The target was a thioesterase from Planctomycetia, possibly a single domain of it.

Target sequence: MGFEVDAGGIGEARVSLNCGSHLHNPMQRVHGGAIAALADAAMGIAFGRTLLDNEDFSTIEMKVNYLRPVKDGVITAEASVLERGLRIGFVECTIRNAKGKRVATGTCTCTVISN

Starting nanobody, numbered sequentially along the chain: QVQLVESGGGLVQAGGSLRLSCAASGSISSNFIMGWYRQAPGKQRELVAAILSNDKTDYADSVKGRFTLSRDNAKNTVYLQMNSLKPEDTAVYYCNVRRNGSYWGQGTQVTVSS

Predicted starting complex, target first:
């Protein structure tokens, strides 16, 4: 999918995607699935950065709100873990275009798996 | 609802030390991420140090070995001990708490003179 991941701290992630025609739906706009994949990647990386060495995780639920169409250019997801419990975590994400406009938001619920 | 009380900033000579504290009140007994971010003029806010309720910690590379994050669970307080301070550490330092939301302190100025 061509995601670029910035260095980030615990419970954070910044992930970018350069959008072109290869991601377009028939309306010549970036497919909602690509936007959702970017959100999922950013939130997953943010949550993964909270794990202890003996832990893994799975995403239970994800919701994406599509707020503005995307045609081309770079979109950037910024994700932050809002809650990191023993078993359950909650993550939020905002996706912005190069002009700084919000094009989507996301949230997810993650479960911690101990090995 | 989380309320944050920050203290400990100020002016210090290069090589000196400061200790920042951030006390959180309200519903923050567990499942939190607490930490310190900083923002210098004209720069983006960056993570300095953070600690999870499971005691996992993270430090920016630029402060490792000089800054130490600790916490007092009974007081819901985190401390940032800043040693061997450098002029490039000059910034507004913000406390951040993430517990069913994200909450920020008002910021405290740290100024390190050469």

All structures and binding effects described here were computed, and none was measured.

## Candidate 1: Ala50Tyr

With Ala50Tyr in CDR2, the binder was predicted to bind less tightly than the starting design, which remained the baseline. Neither had a reliable modelled position on the target, so no contact could explain the cost of the larger ring.

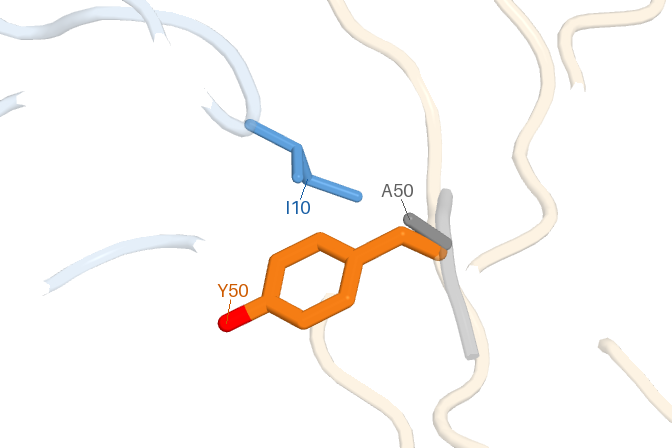
Ala50Tyr is overlaid near target Ile10, with the old side chain gray, the new one orange and the target blue. Here and below, any dashes link polar atoms that lie close in one sampled model; the text follows the consensus of the predictions, so the two can differ.

## Candidate 2: Lys56Ser

Lys56Ser, applied to the baseline, yielded a looser binder in the model. A long, positively charged CDR2 side chain became a short, neutral one, but the binding mode was uncertain with either.

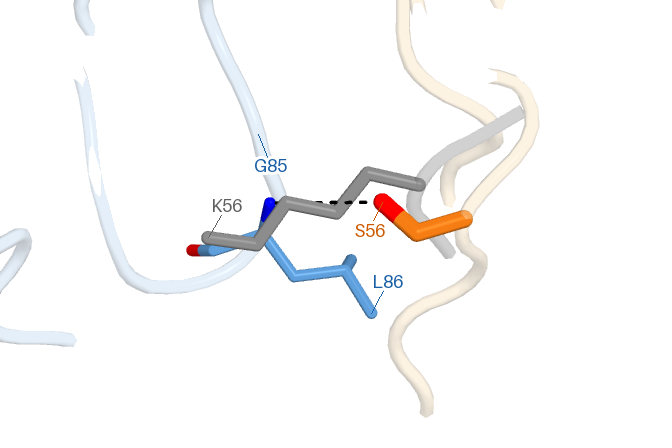
Lys56Ser is overlaid near target Gly85 and Leu86.

## Candidate 3: Ala50Asp + Lys56Pro + Asp58Phe + Ser102Gln

When Ala50Asp + Lys56Pro + Asp58Phe + Ser102Gln was introduced, the target was predicted to find the binder a looser partner. These edits to CDR2 and CDR3 left the placement unresolved, and none could be blamed individually.

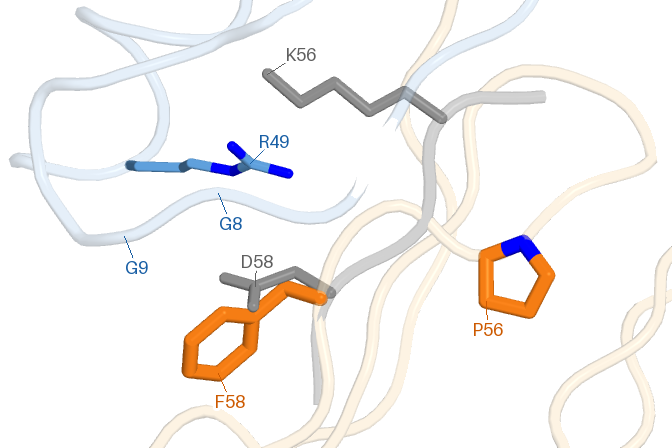
Lys56Pro and Asp58Phe are overlaid near target Gly8, Gly9 and Arg49.

## Candidate 4: Arg98Asn

Arg98Asn appeared to leave predicted affinity lower. It removed a positive charge from CDR3, but without a dependable pose for either design, the loss could not be traced to a contact.

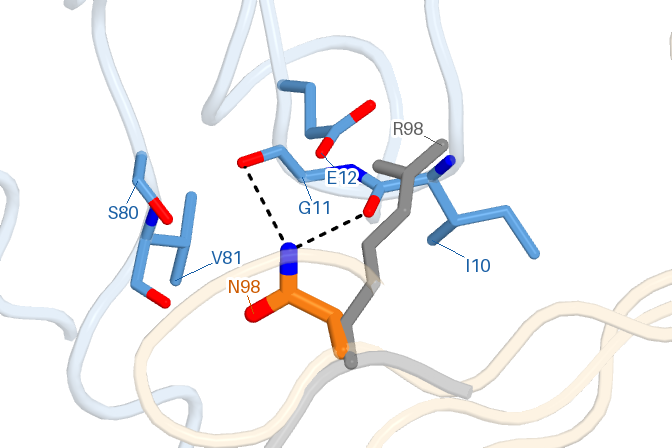
Arg98Asn is overlaid near target Ile10, Glu12 and Val81.

## Candidate 5: Asn54Gln

With Asn54Gln, the binder was predicted to bind more tightly and became the baseline. The complex now adopted a defined pose. However, the longer CDR2 amide made no consistent contact with the target, so its own interactions did not explain the gain.

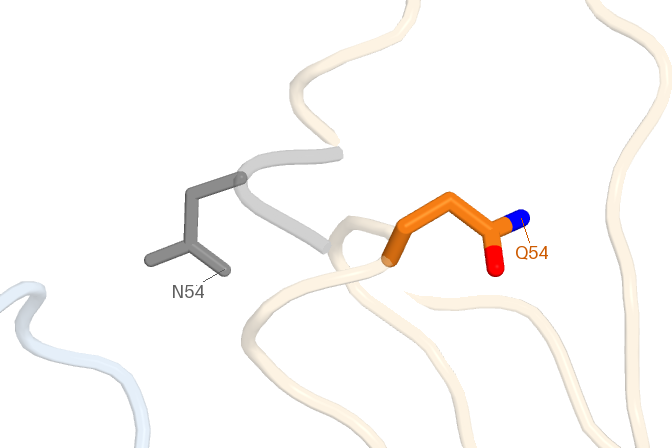
Asn54Gln is overlaid, with no target residue close enough to be drawn.

## Candidate 6: Gln54Asn + Asp58Glu + Arg98Asn + Arg99Leu

Gln54Asn + Asp58Glu + Arg98Asn + Arg99Leu yielded a far looser predicted binder, with no reliable pose. In the baseline, binder Asp58 packed against target Ile10 and hydrogen-bonded to its backbone. Binder Arg98 formed a salt bridge with target Glu12, bonded to the Val81 backbone and rested on Leu82, while binder Arg99 only grazed the target. Disturbing the two apparent anchors may have been costly, but reversing the previous gain could also have been responsible.

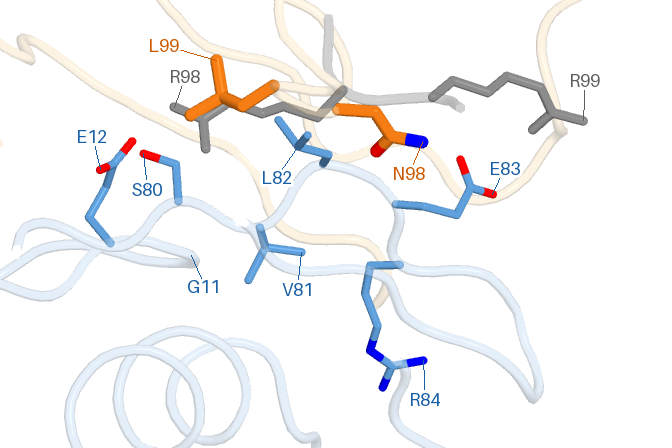
Arg98Asn and Arg99Leu are laid onto the earlier pose near target Glu12, Leu82 and Glu83.

## Candidate 7: Leu52Trp

When Leu52Trp was engineered into CDR2, the model made the binder a far looser partner. The leucine had lain against target Arg84, whereas the tryptophan variant could not be placed with confidence. The rigid indole was probably too bulky for this site.

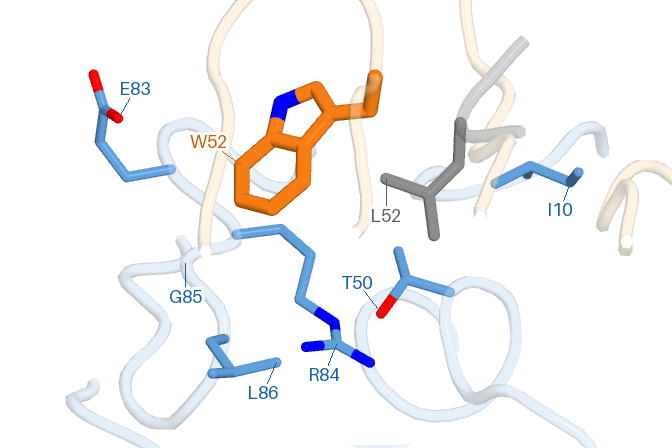
Leu52Trp is shown near target Ile10, Thr50 and Arg84.

## Candidate 8: Asp58Gly

Asp58Gly left computed affinity far lower, and the defined pose was lost. Glycine had no side chain to reproduce the aspartate's packing and hydrogen bond at target Ile10. This single edit suggested that binder Asp58 anchored CDR2 to that target loop.

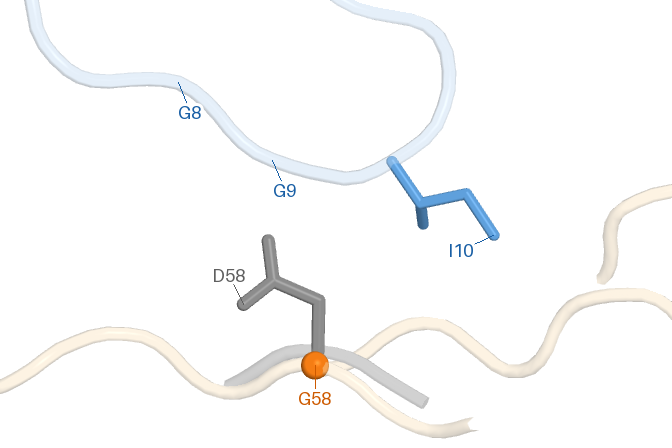
Asp58Gly is laid onto the earlier pose near target Gly8, Gly9 and Ile10.

## Candidate 9: Asn100Gly

With Asn100Gly in CDR3, the binder was predicted to bind more tightly, and the edit was carried forward. The glycine kept the hydrogen bond from its backbone to target Glu83 and added one to the backbone of target Leu82. Binder Asn31 and Lys56 also gained packing against target Gly85 and Leu51, respectively. Glycine's flexibility may have let CDR3 fit the target strand more closely.

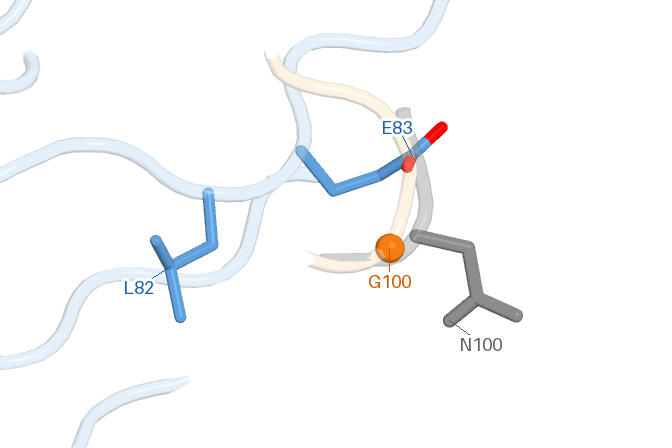
Asn100Gly is shown beside target Leu82 and Glu83.

## Candidate 10: Asp55Glu + Arg99Tyr

Asp55Glu + Arg99Tyr yielded a far looser binder in the model, without a dependable pose. Binder Asp55 had only brushed target Leu52, whereas binder Arg99 had shared a backbone hydrogen bond with target Leu82. An aromatic ring might have disrupted that pairing, although the two edits were not separated.

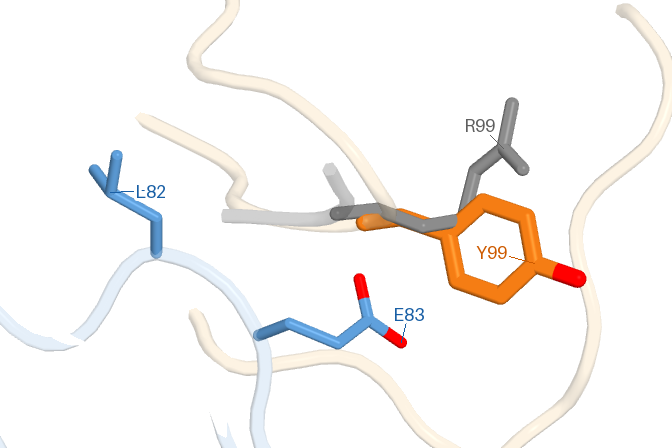
Arg99Tyr is laid onto the earlier pose near target Leu82 and Glu83.

## Candidate 11: Ser102His

When Ser102His was introduced into CDR3, the target was predicted to find the binder a looser partner. The serine had made only marginal contact with target Leu82, while the histidine packed against it and hydrogen-bonded to target Ser80. These added contacts did not explain the decline, and the edit was dropped.

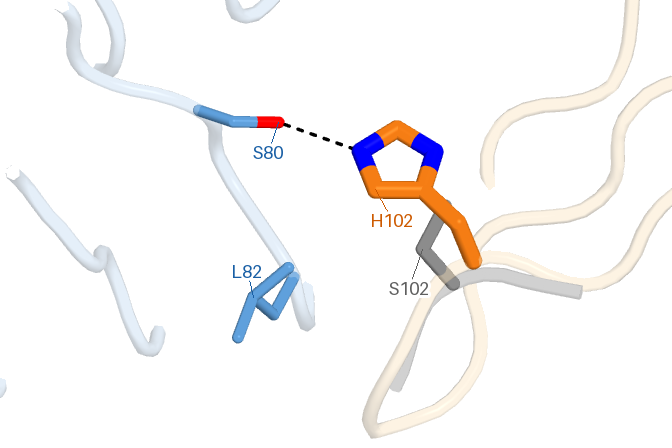
Ser102His is shown beside target Ser80 and Leu82.

## Candidate 12: Gly100Arg

Gly100Arg appeared to leave predicted affinity lower. The backbone bonds to target Leu82 and Glu83 persisted, but the arginine formed no salt bridge, and binder Asn31 lost its packing against target Leu86. Glycine had now outperformed both asparagine and arginine, suggesting that this position contributed through its backbone and was best left without a side chain.

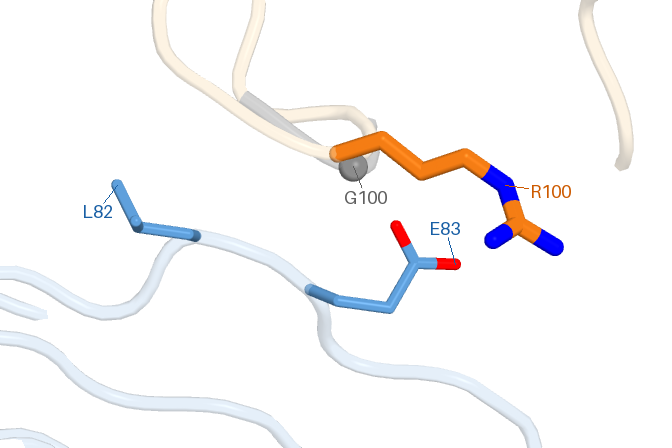
Gly100Arg is shown beside target Leu82 and Glu83.

## Candidate 13: Ser30Asp + Phe32Tyr + Arg99Ser + Ser102Asn

With Ser30Asp + Phe32Tyr + Arg99Ser + Ser102Asn, the binder was predicted to bind more tightly and replaced the baseline. The edited residues themselves touched little. In CDR1, Asp30 and Tyr32 made no lasting contact. In CDR3, Ser99 lost the backbone bond to target Leu82, and Asn102 only skimmed target Ser80, Leu82 and Glu92.

Elsewhere, binder Ser29 and Asn31 gained hydrogen bonds to target Glu83, and Asn31 paired with the backbone of target Arg84. Binder Asn31, Ile33 and Leu52 lost packing against target Leu86, Ile10 and Arg84, respectively. Better hydrogen bonding by CDR1 may have outweighed these losses, but no single edit could be credited.

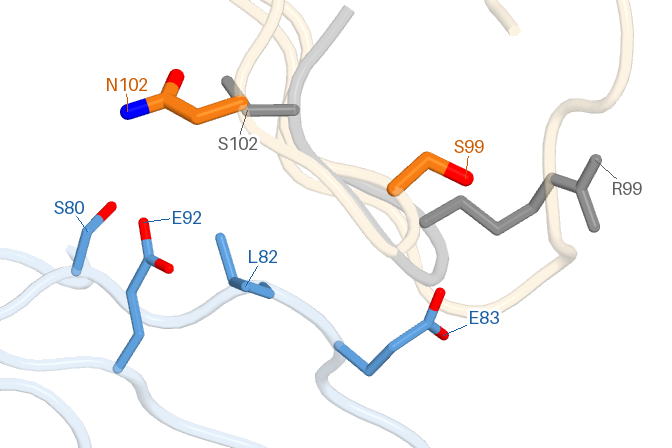
Arg99Ser and Ser102Asn are shown near target Ser80, Leu82, Glu83 and Glu92.

## Candidate 14: Leu52Ile + Asp55Gly

Leu52Ile + Asp55Gly yielded a tighter predicted binder, and both edits were kept. The isoleucine packed against target Ile10 and Thr50, as the leucine had, and position 55 made no persistent contact before or after. Binder Asn31 gained packing against target Glu83. A subtle change in CDR2 shape was plausible, but the contacts did not identify which edit helped.

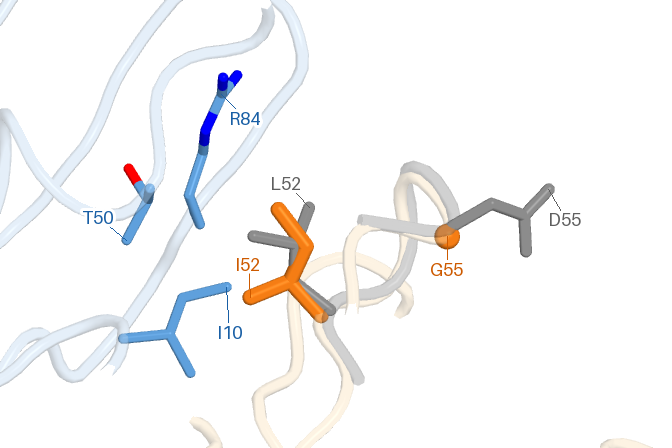
Leu52Ile and Asp55Gly are shown near target Ile10, Thr50 and Arg84.

## Candidate 15: Asn31Gly

When Asn31Gly was engineered into CDR1, the model made the binder a tighter partner, and it became the baseline. The asparagine's packing against target Glu83, Arg84 and Gly85 disappeared, but the glycine backbone hydrogen-bonded to Glu83 and stayed paired with the Arg84 backbone. Binder Gln54 gained packing against target Leu52, while binder Arg98 lost a bond to the target Ile10 backbone. As at position 100, an unobstructed main chain seemed to matter more than side-chain contact.

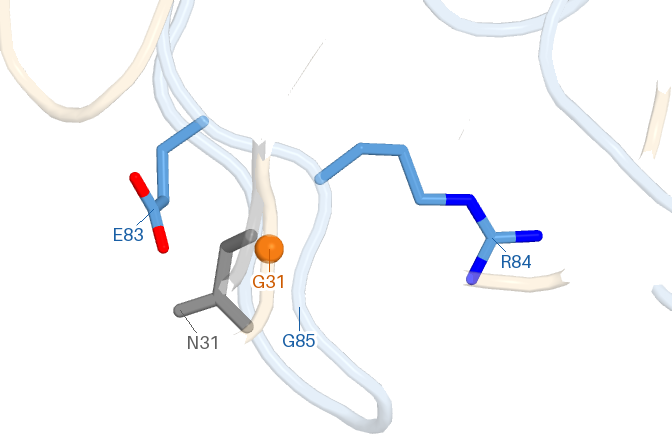
Asn31Gly is shown beside target Glu83, Arg84 and Gly85.

## Candidate 16: Ser53Trp

Ser53Trp left predicted affinity about where it was, and the baseline was retained. The CDR2 serine had lightly touched target Arg84, whereas the tryptophan found no stable contact, and binder Gly31 lost its bond to target Glu83. The ring was apparently tolerated because it lay outside the interface.

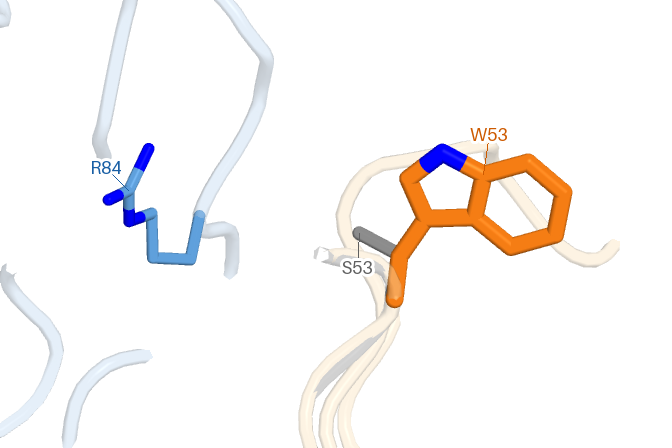
Ser53Trp is shown near target Arg84.

## Resulting design and target preferences

Candidate 15 was the best overall, with a confidently modelled interface and far tighter predicted binding than the start. It carried Ser30Asp + Asn31Gly + Phe32Tyr + Leu52Ile + Asn54Gln + Asp55Gly + Arg99Ser + Asn100Gly + Ser102Asn.

Final sequence: QVQLVESGGGLVQAGGSLRLSCAASGSISDGYIMGWYRQAPGKQRELVAAIISQGKTDYADSVKGRFTLSRDNAKNTVYLQMNSLKPEDTAVYYCNVRSGGNYWGQGTQVTVSS

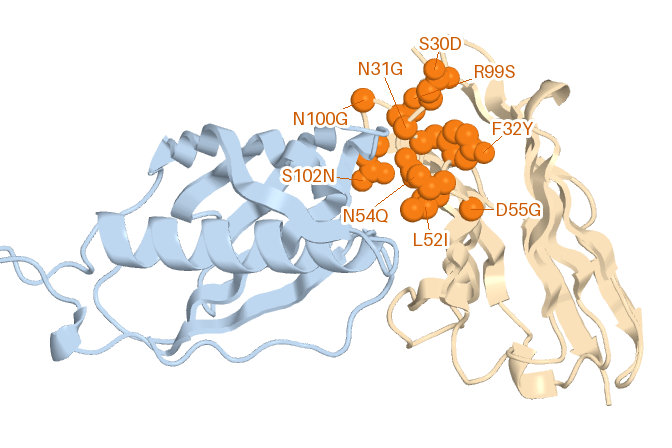
The final complex is shown with the target pale blue, the binder pale orange and side chains that differ from the start as orange spheres.

The predictions favored main-chain pairing with the target strand from Leu82 to Arg84. Glycine suited binder positions 31 and 100, which bonded to the backbones of target Arg84 and Leu82, respectively, and both to Glu83. Binder Ser99 also paired with target Leu82 in this design, and Ser29 added a bond to Glu83.

Around target Ile10, the predictions favored aspartate at binder position 58 and a medium-sized aliphatic residue at 52. Long polar side chains supplied further links: binder Gln54 reached the backbones of target Arg84 and Gly85, and Lys56 those of Arg49 and Leu51. Binder Arg98 finally bonded to target Ser80 and the Gly11 backbone while packing against Leu82. Binder Tyr37, Ile33 and Leu47, never varied, contacted target Glu12, Val81 and Gly9, respectively.

The predictions most strongly disfavored tryptophan at binder position 52 and glycine at 58, and both combinations placing leucine or tyrosine at 99 also fared very poorly. Smaller penalties argued against arginine at 100 and histidine at 102 and, with less structural support, against enlarging Ala50 or shortening Lys56 or Arg98.